Engineer: A tryptophan on a target strand meets the binder's CDR3 loop at this site. The target is a Ras association domain-containing protein from Obtectomera, possibly just one domain of it, and the binder is a nanobody.

The target sequence is: MIVRVWCESGAGWAPTHVPVTPHTSCRDVLDCCREPGDEPCLLFSVHPTHGVHVLRDTELPLEVASALGPEVQFVLKYIDGEYK

The starting nanobody is: QVQLVESGGGVVQPGRSLRLSCAASGFAFITLSEGWYRQAPGKQRELVASIISGAGSINYADSVKGRFTISRDNSKNTMYLQMNSLKPEDTAVYYCAKDAFSSYSGETYWGQGTQVTVSS

A model of the two together, with the target as the first chain:
């Protein structure tokens, strides 16, 4: 199974296609998509009616996609500064 | 699609205040993040302040913490930057930006910029 992740970069947003299994975690997806280094980043789900959610490391992207349906977008964004 | 228009820039003396506005117009796009950036002549564009939807987080560059406040009026679809205790180092073109996603695309949208000049 493949999930598409919009990854933030210096050139804007680029899709990365990540092969996943039902056991693949959001942490695994984040690690697959991020640039090498220690810059903090978060994985989000974005949906036109369900809104924006920060995906926790232990969440499963295939379960999220099944629950929200085909309009969900997965997005990797690098964090600028401190978040509460 | 999405259009962002900054306003409120100008020329002011050090220690004074300005409030920038960013009016957004567009269609049913989900905003992931929105914020203010600035670029001084000969320098790279830098983040000033941002809001990330869903996370409820507000972030500031260290150089503006305690002096600048980002806010949003959802009824007017407008974001603000209140800039207090302005310094000559704050002189720049200020841009608002939004990271917005539809069911098939994602993009960062930028305004045209508004000049802020702090000089005696």
């Amino acid at each position: 199974m493949i999930v598409r992740v919009w990854c933030e970069s210096g050139a804007g947003w680029a899709p990365t296609h990540v092969p996943v299994t039902p056991h693949t975690s959001c942490r695994d997806v984040l690690d697959c998509c991020r640039e090498p280094g220690d810059e903090p980043c978060l994985l989000f789900s974005v949906h036109p009616t369900h809104g924006v959610h920060v995906l926790r490391d232990t969440e499963l992207p295939l379960e999220v996609a099944s629950a929200l349906g085909p309009e969900v977008q997965f997005v990797l964004k690098y964090i600028d500064g401190e978040y509460k | 699609q999405v259009q962002l228009v900054e306003s409120g820039g100008g020329v002011v003396q050090p220690g004074r205040s300005l409030r920038l506005s960013c009016a957004a117009s567009g269609f049913a796009f989900i905003t992931l993040s929105e914020g203010w950036y600035r670029q001084a002549p000969g320098k790279q564009r830098e983040l000033v302040a941002s809001i990330i939807s869903g996370a409820g987080s507000i972030n500031y560059a260290d150089s503006v913490k305690g002096r600048f406040t980002i806010s949003r009026d959802n009824s007017k679809n407008t974001m603000y930057l209140q800039m207090n205790s302005l310094k000559p180092e704050d002189t720049a073109v200020y841009y608002c930006a939004k990271d917005a996603f539809s069911s098939y695309s994602g993009e960062t949208y930028w305004g045209q910029g508004t000049q802020v000049t702090v000089s005696s």

Analyst: That tryptophan is target W13, and the site also includes hydrophobic W6, F44, V46, V52 and V75 and charged E8 and K77. Every structure and outcome here is predicted, and none is measured. Numbering runs sequentially along each chain, without an antibody scheme.

Engineer: Binder D99 in CDR3 rests against target W13 and forms a salt bridge with K77, but lies near the like charge of E8. If we swap in D99A, does the binder hold on any differently?

Analyst: Yes, it is predicted to lose hold. The variant has no reliable pose, but I infer that the salt bridge is worth more than relief from repulsion. D99 stays.

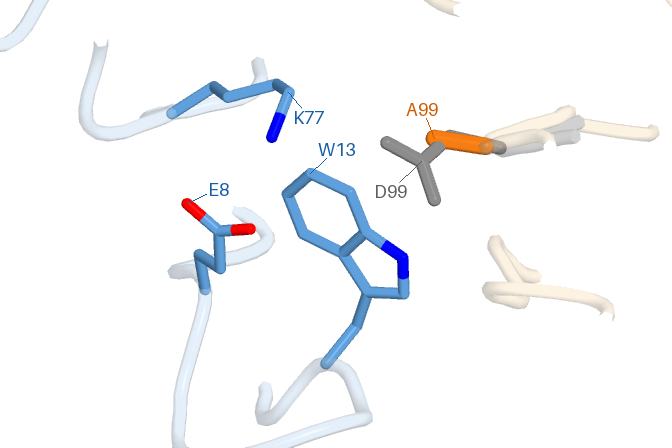
Binder D99A is shown with the old side chain gray, the new one orange, and target E8, W13 and K77 blue. The close-ups each come from a single predicted structure, whose polar contacts are dashed; the text counts only contacts that most of the models share.

Engineer: In CDR3, S103 has a backbone hydrogen bond with target Q73. Say what S103G does to the interaction.

Analyst: Nothing notable; the modelled interaction holds. Glycine only grazes target R4 and Q73, suggesting that the bond contributes little. The replacement is not kept.

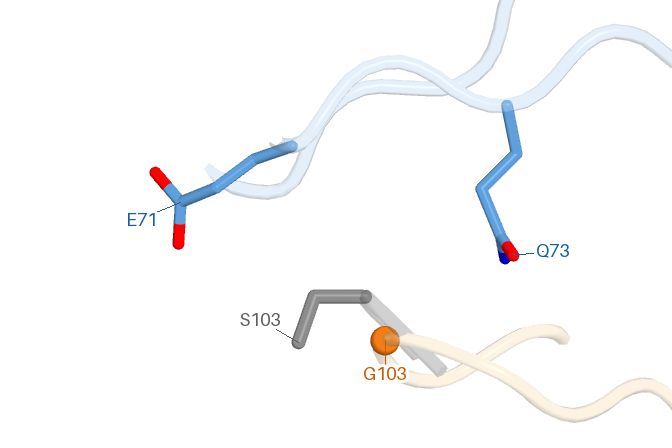
Binder S103G is shown with target E71 and Q73.

Engineer: S50 in CDR2 has no consistent target contact. Does S50I strengthen binding?

Analyst: No, predicted binding stays about the same. Isoleucine just reaches target K77, probably burying too little surface to matter. S50 remains.

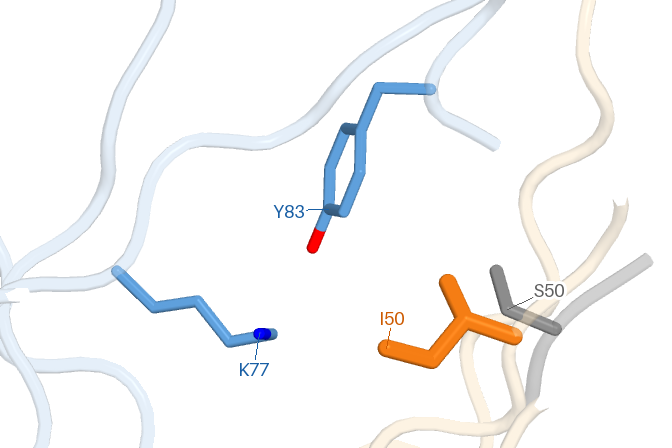
Binder S50I is shown with target K77 and Y83.

Engineer: G106 in CDR3 brushes target W6 and W13. With G106P, does the binder hold on any differently?

Analyst: Yes, it is predicted to hold on better. Proline lies against both tryptophans, plausibly supplying nonpolar surface while stiffening the loop. Binder F101 trades target W6 for V46, binder S105 picks up target W6, and binder S103 loses its hydrogen bond. This variant becomes the parent sequence, on which new replacements are made.

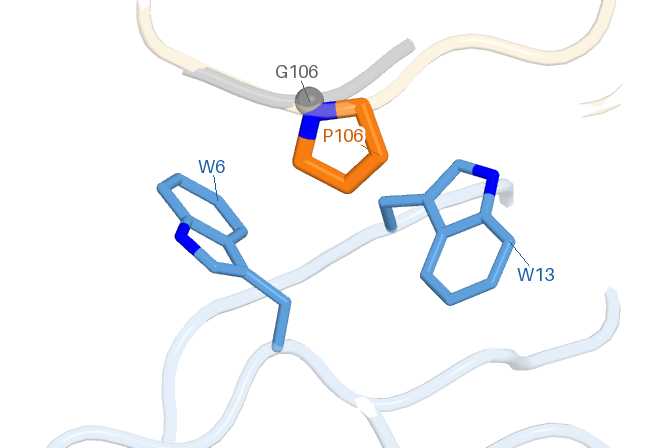
Binder G106P is shown with target W6 and W13.

Engineer: T108 in CDR3 hydrogen-bonds to target W13. Say what T108I does to the interaction.

Analyst: It loosens the computed interaction. Isoleucine still contacts that tryptophan but has no hydroxyl, so packing seems a poor substitute for the hydrogen bond. T108 stays.

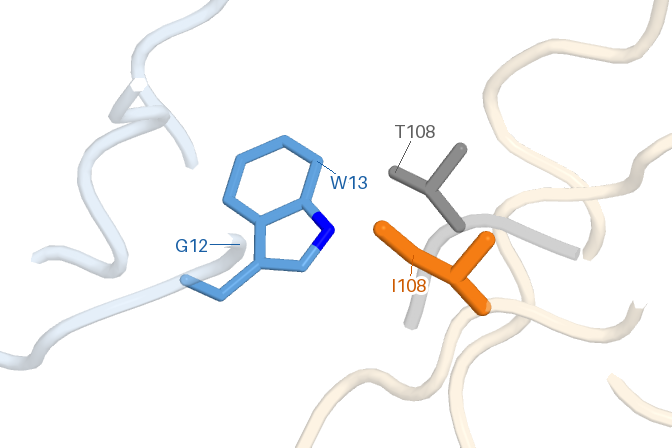
Binder T108I is shown with target G12 and W13.

Engineer: L32 in CDR1 sits against target F44, V75 and K77. Does L32S strengthen binding?

Analyst: No, predicted binding gets much weaker. The pose shifts, and serine contacts target V52 instead. A small polar side chain probably cannot cover this hydrophobic patch, and the parent sequence stands.

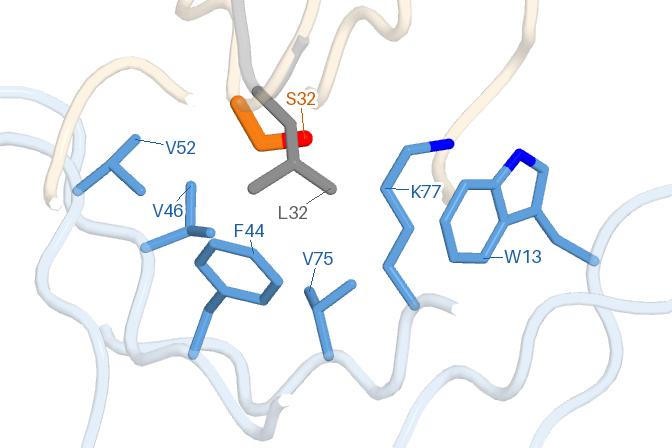
Binder L32S is shown with target W13, F44, V46, V52, V75 and K77.

Engineer: Take that same leucine, against target F44, V75 and K77. If we swap in L32R, does the hold change?

Analyst: Yes, the binder is predicted to lose much of its hold, and no dependable pose emerges. Arginine has bulk, but likely brings positive charge onto a nonpolar patch beside target K77. It is dropped.

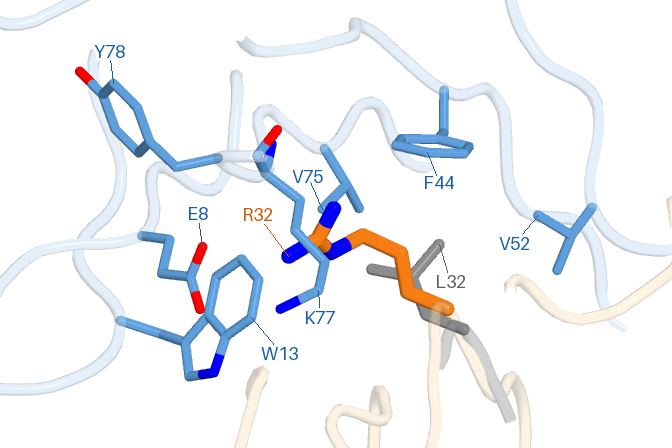
Binder L32R is laid onto the parent sequence's pose, with target E8, W13, F44, V52, V75, K77 and Y78.

Engineer: E107 in CDR3 makes only glancing contact with target W13. Say what E107S does to the interaction.

Analyst: Nothing notable in the prediction. Serine's contact is equally faint, so the charge appears unimportant here. The parent sequence keeps E107.

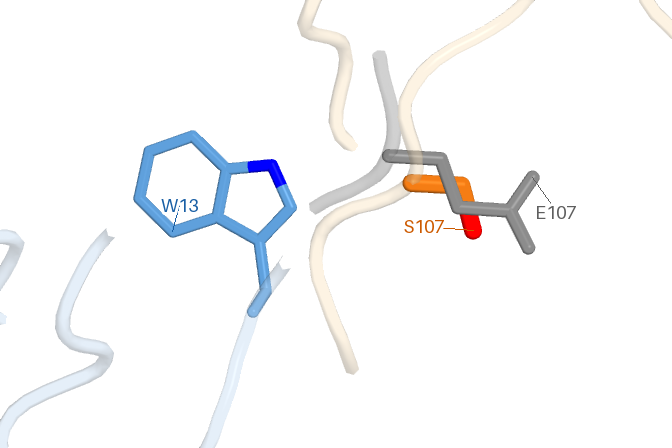
Binder E107S is shown with target W13.

Engineer: F101 in CDR3 lies against target V46, Q73 and V75. Does F101Q strengthen binding?

Analyst: No, computed binding stays about the same. Glutamine keeps target V46 and hydrogen-bonds to Q73. Binder Y104 gains packing and a backbone hydrogen bond with target W6, while binder L32 trades target K77 for V52. These gains may offset the lost ring, but the variant is not carried forward.

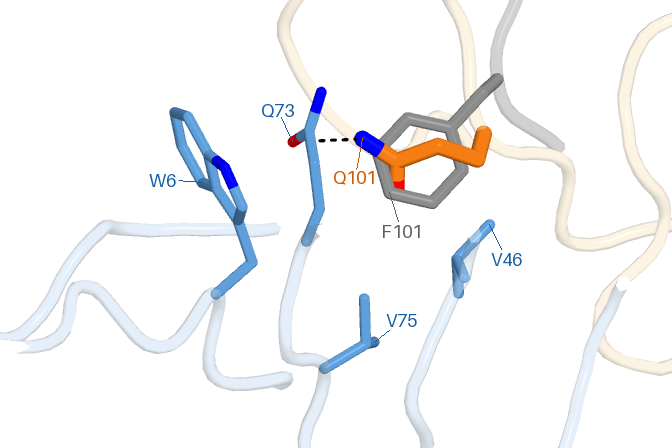
Binder F101Q is shown with target W6, V46, Q73 and V75.

Engineer: T31 in CDR1 hardly reaches target V52. With T31R, does the binder hold on any differently?

Analyst: Yes, it is expected to lose hold. Arginine makes the same marginal contact, so the contacts do not explain the loss. T31 stays.

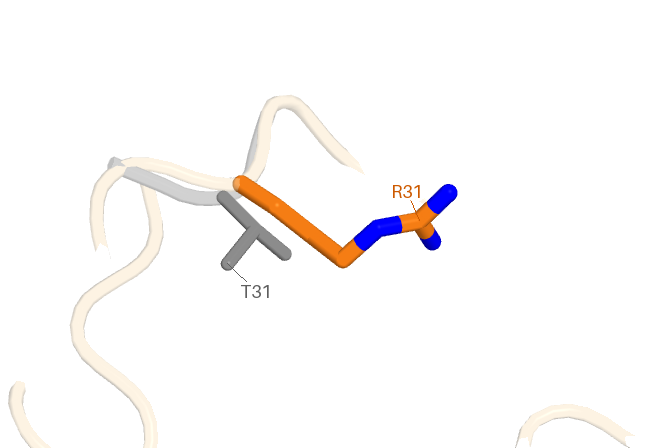
Binder T31R is shown with no target residue close enough to draw.

Engineer: Return to binder L32, against target F44, V75 and K77. Say what L32F does to the interaction.

Analyst: It tightens the predicted interaction. Phenylalanine keeps target F44 and V75, gives up K77, and adds W13, V46 and V52. Binder N59 also gains target I79, and binder F101 regains target W6. Taken with serine and arginine, this suggests that the patch rewards nonpolar bulk. L32F joins G106P in the parent sequence.

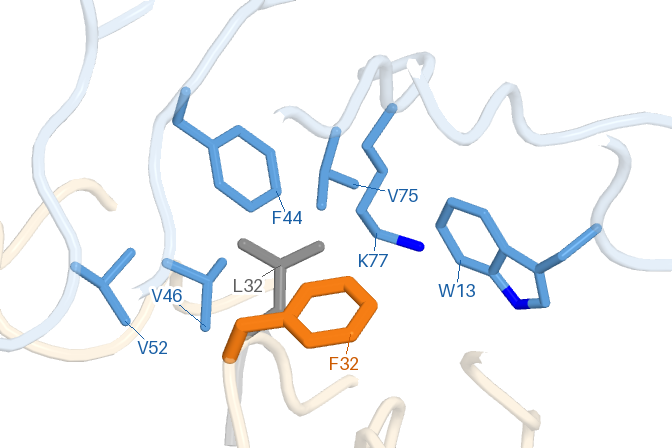
Binder L32F is shown with target W13, F44, V46, V52, V75 and K77.

Engineer: I58 in CDR2 grazes target K84. Does I58W strengthen binding?

Analyst: No, modelled binding stays about the same. A hydrogen bond forms between the two residues' backbones and binder I52 meets target Y83, but binder N59 loses target I79. The changes may cancel, and I58 is retained.

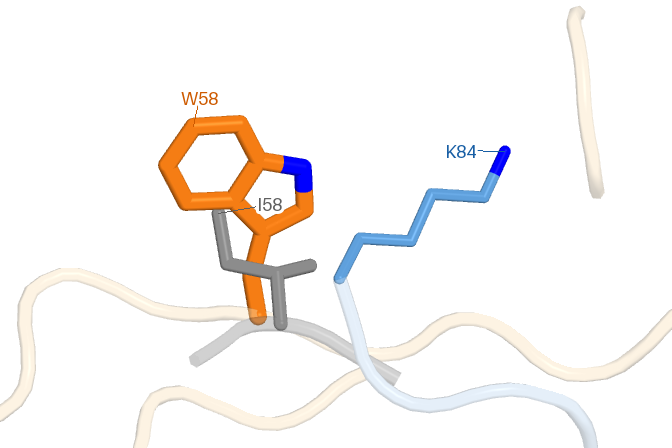
Binder I58W is shown with target K84.

Engineer: G54 in CDR2 lightly touches target V52. If we swap in G54W, does the hold change?

Analyst: Yes, the binder is predicted to hold on better. Tryptophan covers target H50, G51 and V52, probably burying surface that glycine leaves open. The framework may contribute too: binder Y37 meets target Y83, binder Q44 meets target E82, and binder R45 forms a backbone hydrogen bond with target Y83. G54W enters the parent sequence.

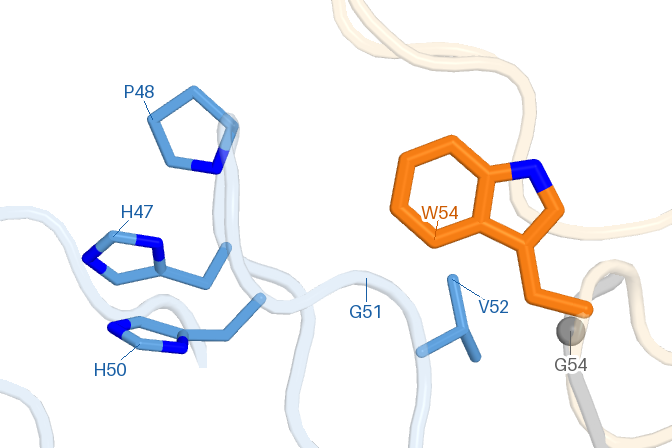
Binder G54W is shown with target H47, P48, H50, G51 and V52.

Engineer: Binder D99 still contacts target W13 and pairs with K77, close to E8. Say what D99I does to the interaction.

Analyst: It greatly loosens the predicted interaction, leaving no trustworthy pose. Both alanine and the larger isoleucine fall short, which points to the lost salt bridge as a shared cause. D99 stays.

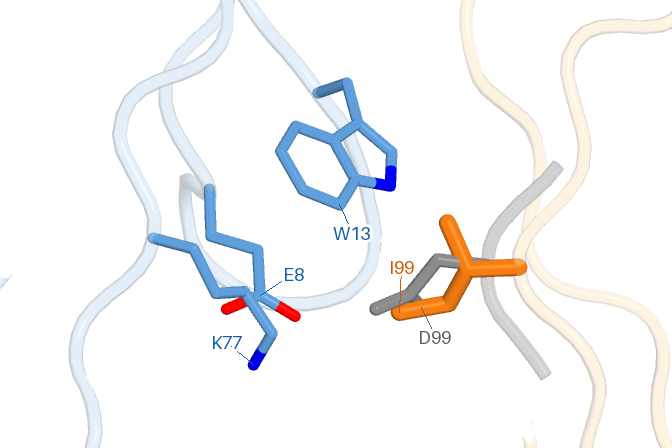
Binder D99I is shown with target E8, W13 and K77.

Engineer: Y104 in CDR3 skims target W6 and Q73. Does Y104F strengthen binding?

Analyst: No, predicted binding gets weaker. Phenylalanine settles against target R4 and W6, but binder Q44 loses target E82, binder W54 loses target H50, and binder L47 loses a backbone hydrogen bond with target G81. Those losses may outweigh the local gain, and Y104 remains.

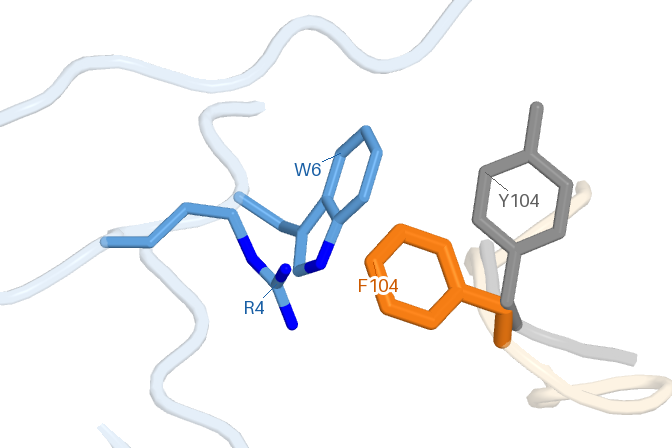
Binder Y104F is shown with target R4 and W6.

Engineer: A55 in CDR2 has faint contacts with target V52 and V54. With A55L, does the binder hold on any differently?

Analyst: Yes, its computed hold weakens. Leucine presses against target V52 and H53, but binder W54 again loses target H50, and binder L47 its bond with target G81. The extra bulk may unsettle the neighbouring tryptophan. A55 stays.

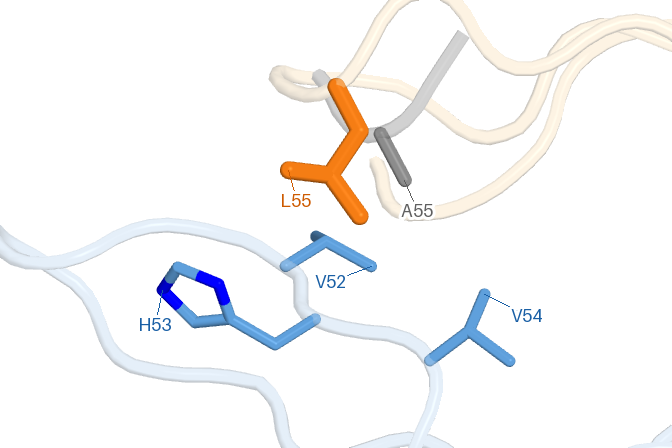
Binder A55L is shown with target V52, H53 and V54.

Engineer: P106 in CDR3 rests on target W6 and W13. Say what P106G does to the interaction.

Analyst: It sharply loosens the predicted interaction. Glycine scarcely reaches either tryptophan, and the pose shifts. Binder S33 and Y37 lose their contacts with target K77, which binder F32 picks up, and target Y83 passes from binder Y37 to binder A55 and S57. Proline seems to steady the whole arrangement, even with the added aromatics, and it is kept.

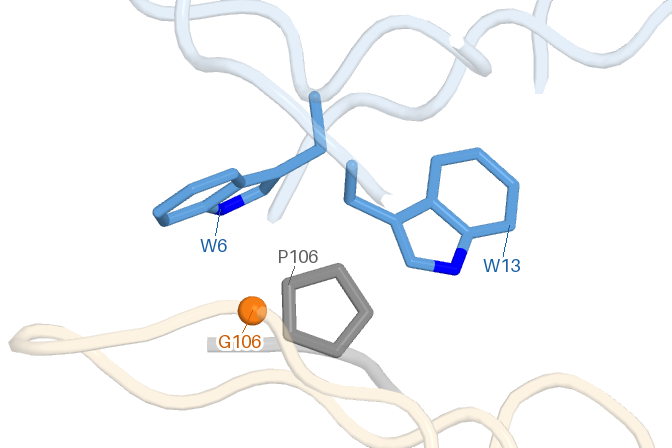
Binder P106G is shown with target W6 and W13.

Engineer: Which design comes out best overall?

Analyst: L32F+G54W+G106P, which is predicted to bind far better than the start, with moderate confidence in its modelled interface.

Its sequence is: QVQLVESGGGVVQPGRSLRLSCAASGFAFITFSEGWYRQAPGKQRELVASIISWAGSINYADSVKGRFTISRDNSKNTMYLQMNSLKPEDTAVYYCAKDAFSSYSPETYWGQGTQVTVSS

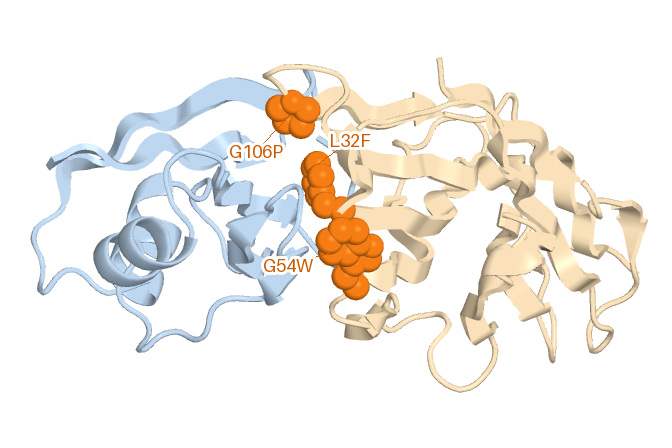
The final complex is shown with the target pale blue, the binder pale orange, and the side chains of L32F+G54W+G106P as orange spheres.

Engineer: What does this target want from a binder?

Analyst: The predictions favor rings at three binder positions: phenylalanine at 32 on the hydrophobic patch around target F44 and V75, tryptophan at 54 across target H50 to V52, and proline at 106 against target W6 and W13. They also favor two polar partnerships, binder D99 with target K77 and binder T108 with target W13. The framework adds contacts from target K77 to Y83, while binder positions 50, 58, 101, 103 and 107 each tolerate the one replacement tried.

They argue against a small polar or positively charged residue at binder position 32, nonpolar replacements at 99 or 108, and glycine at 106. Binder T31R, A55L and Y104F are disfavored as well, and the latter two suggest avoiding new local packing that costs contacts elsewhere.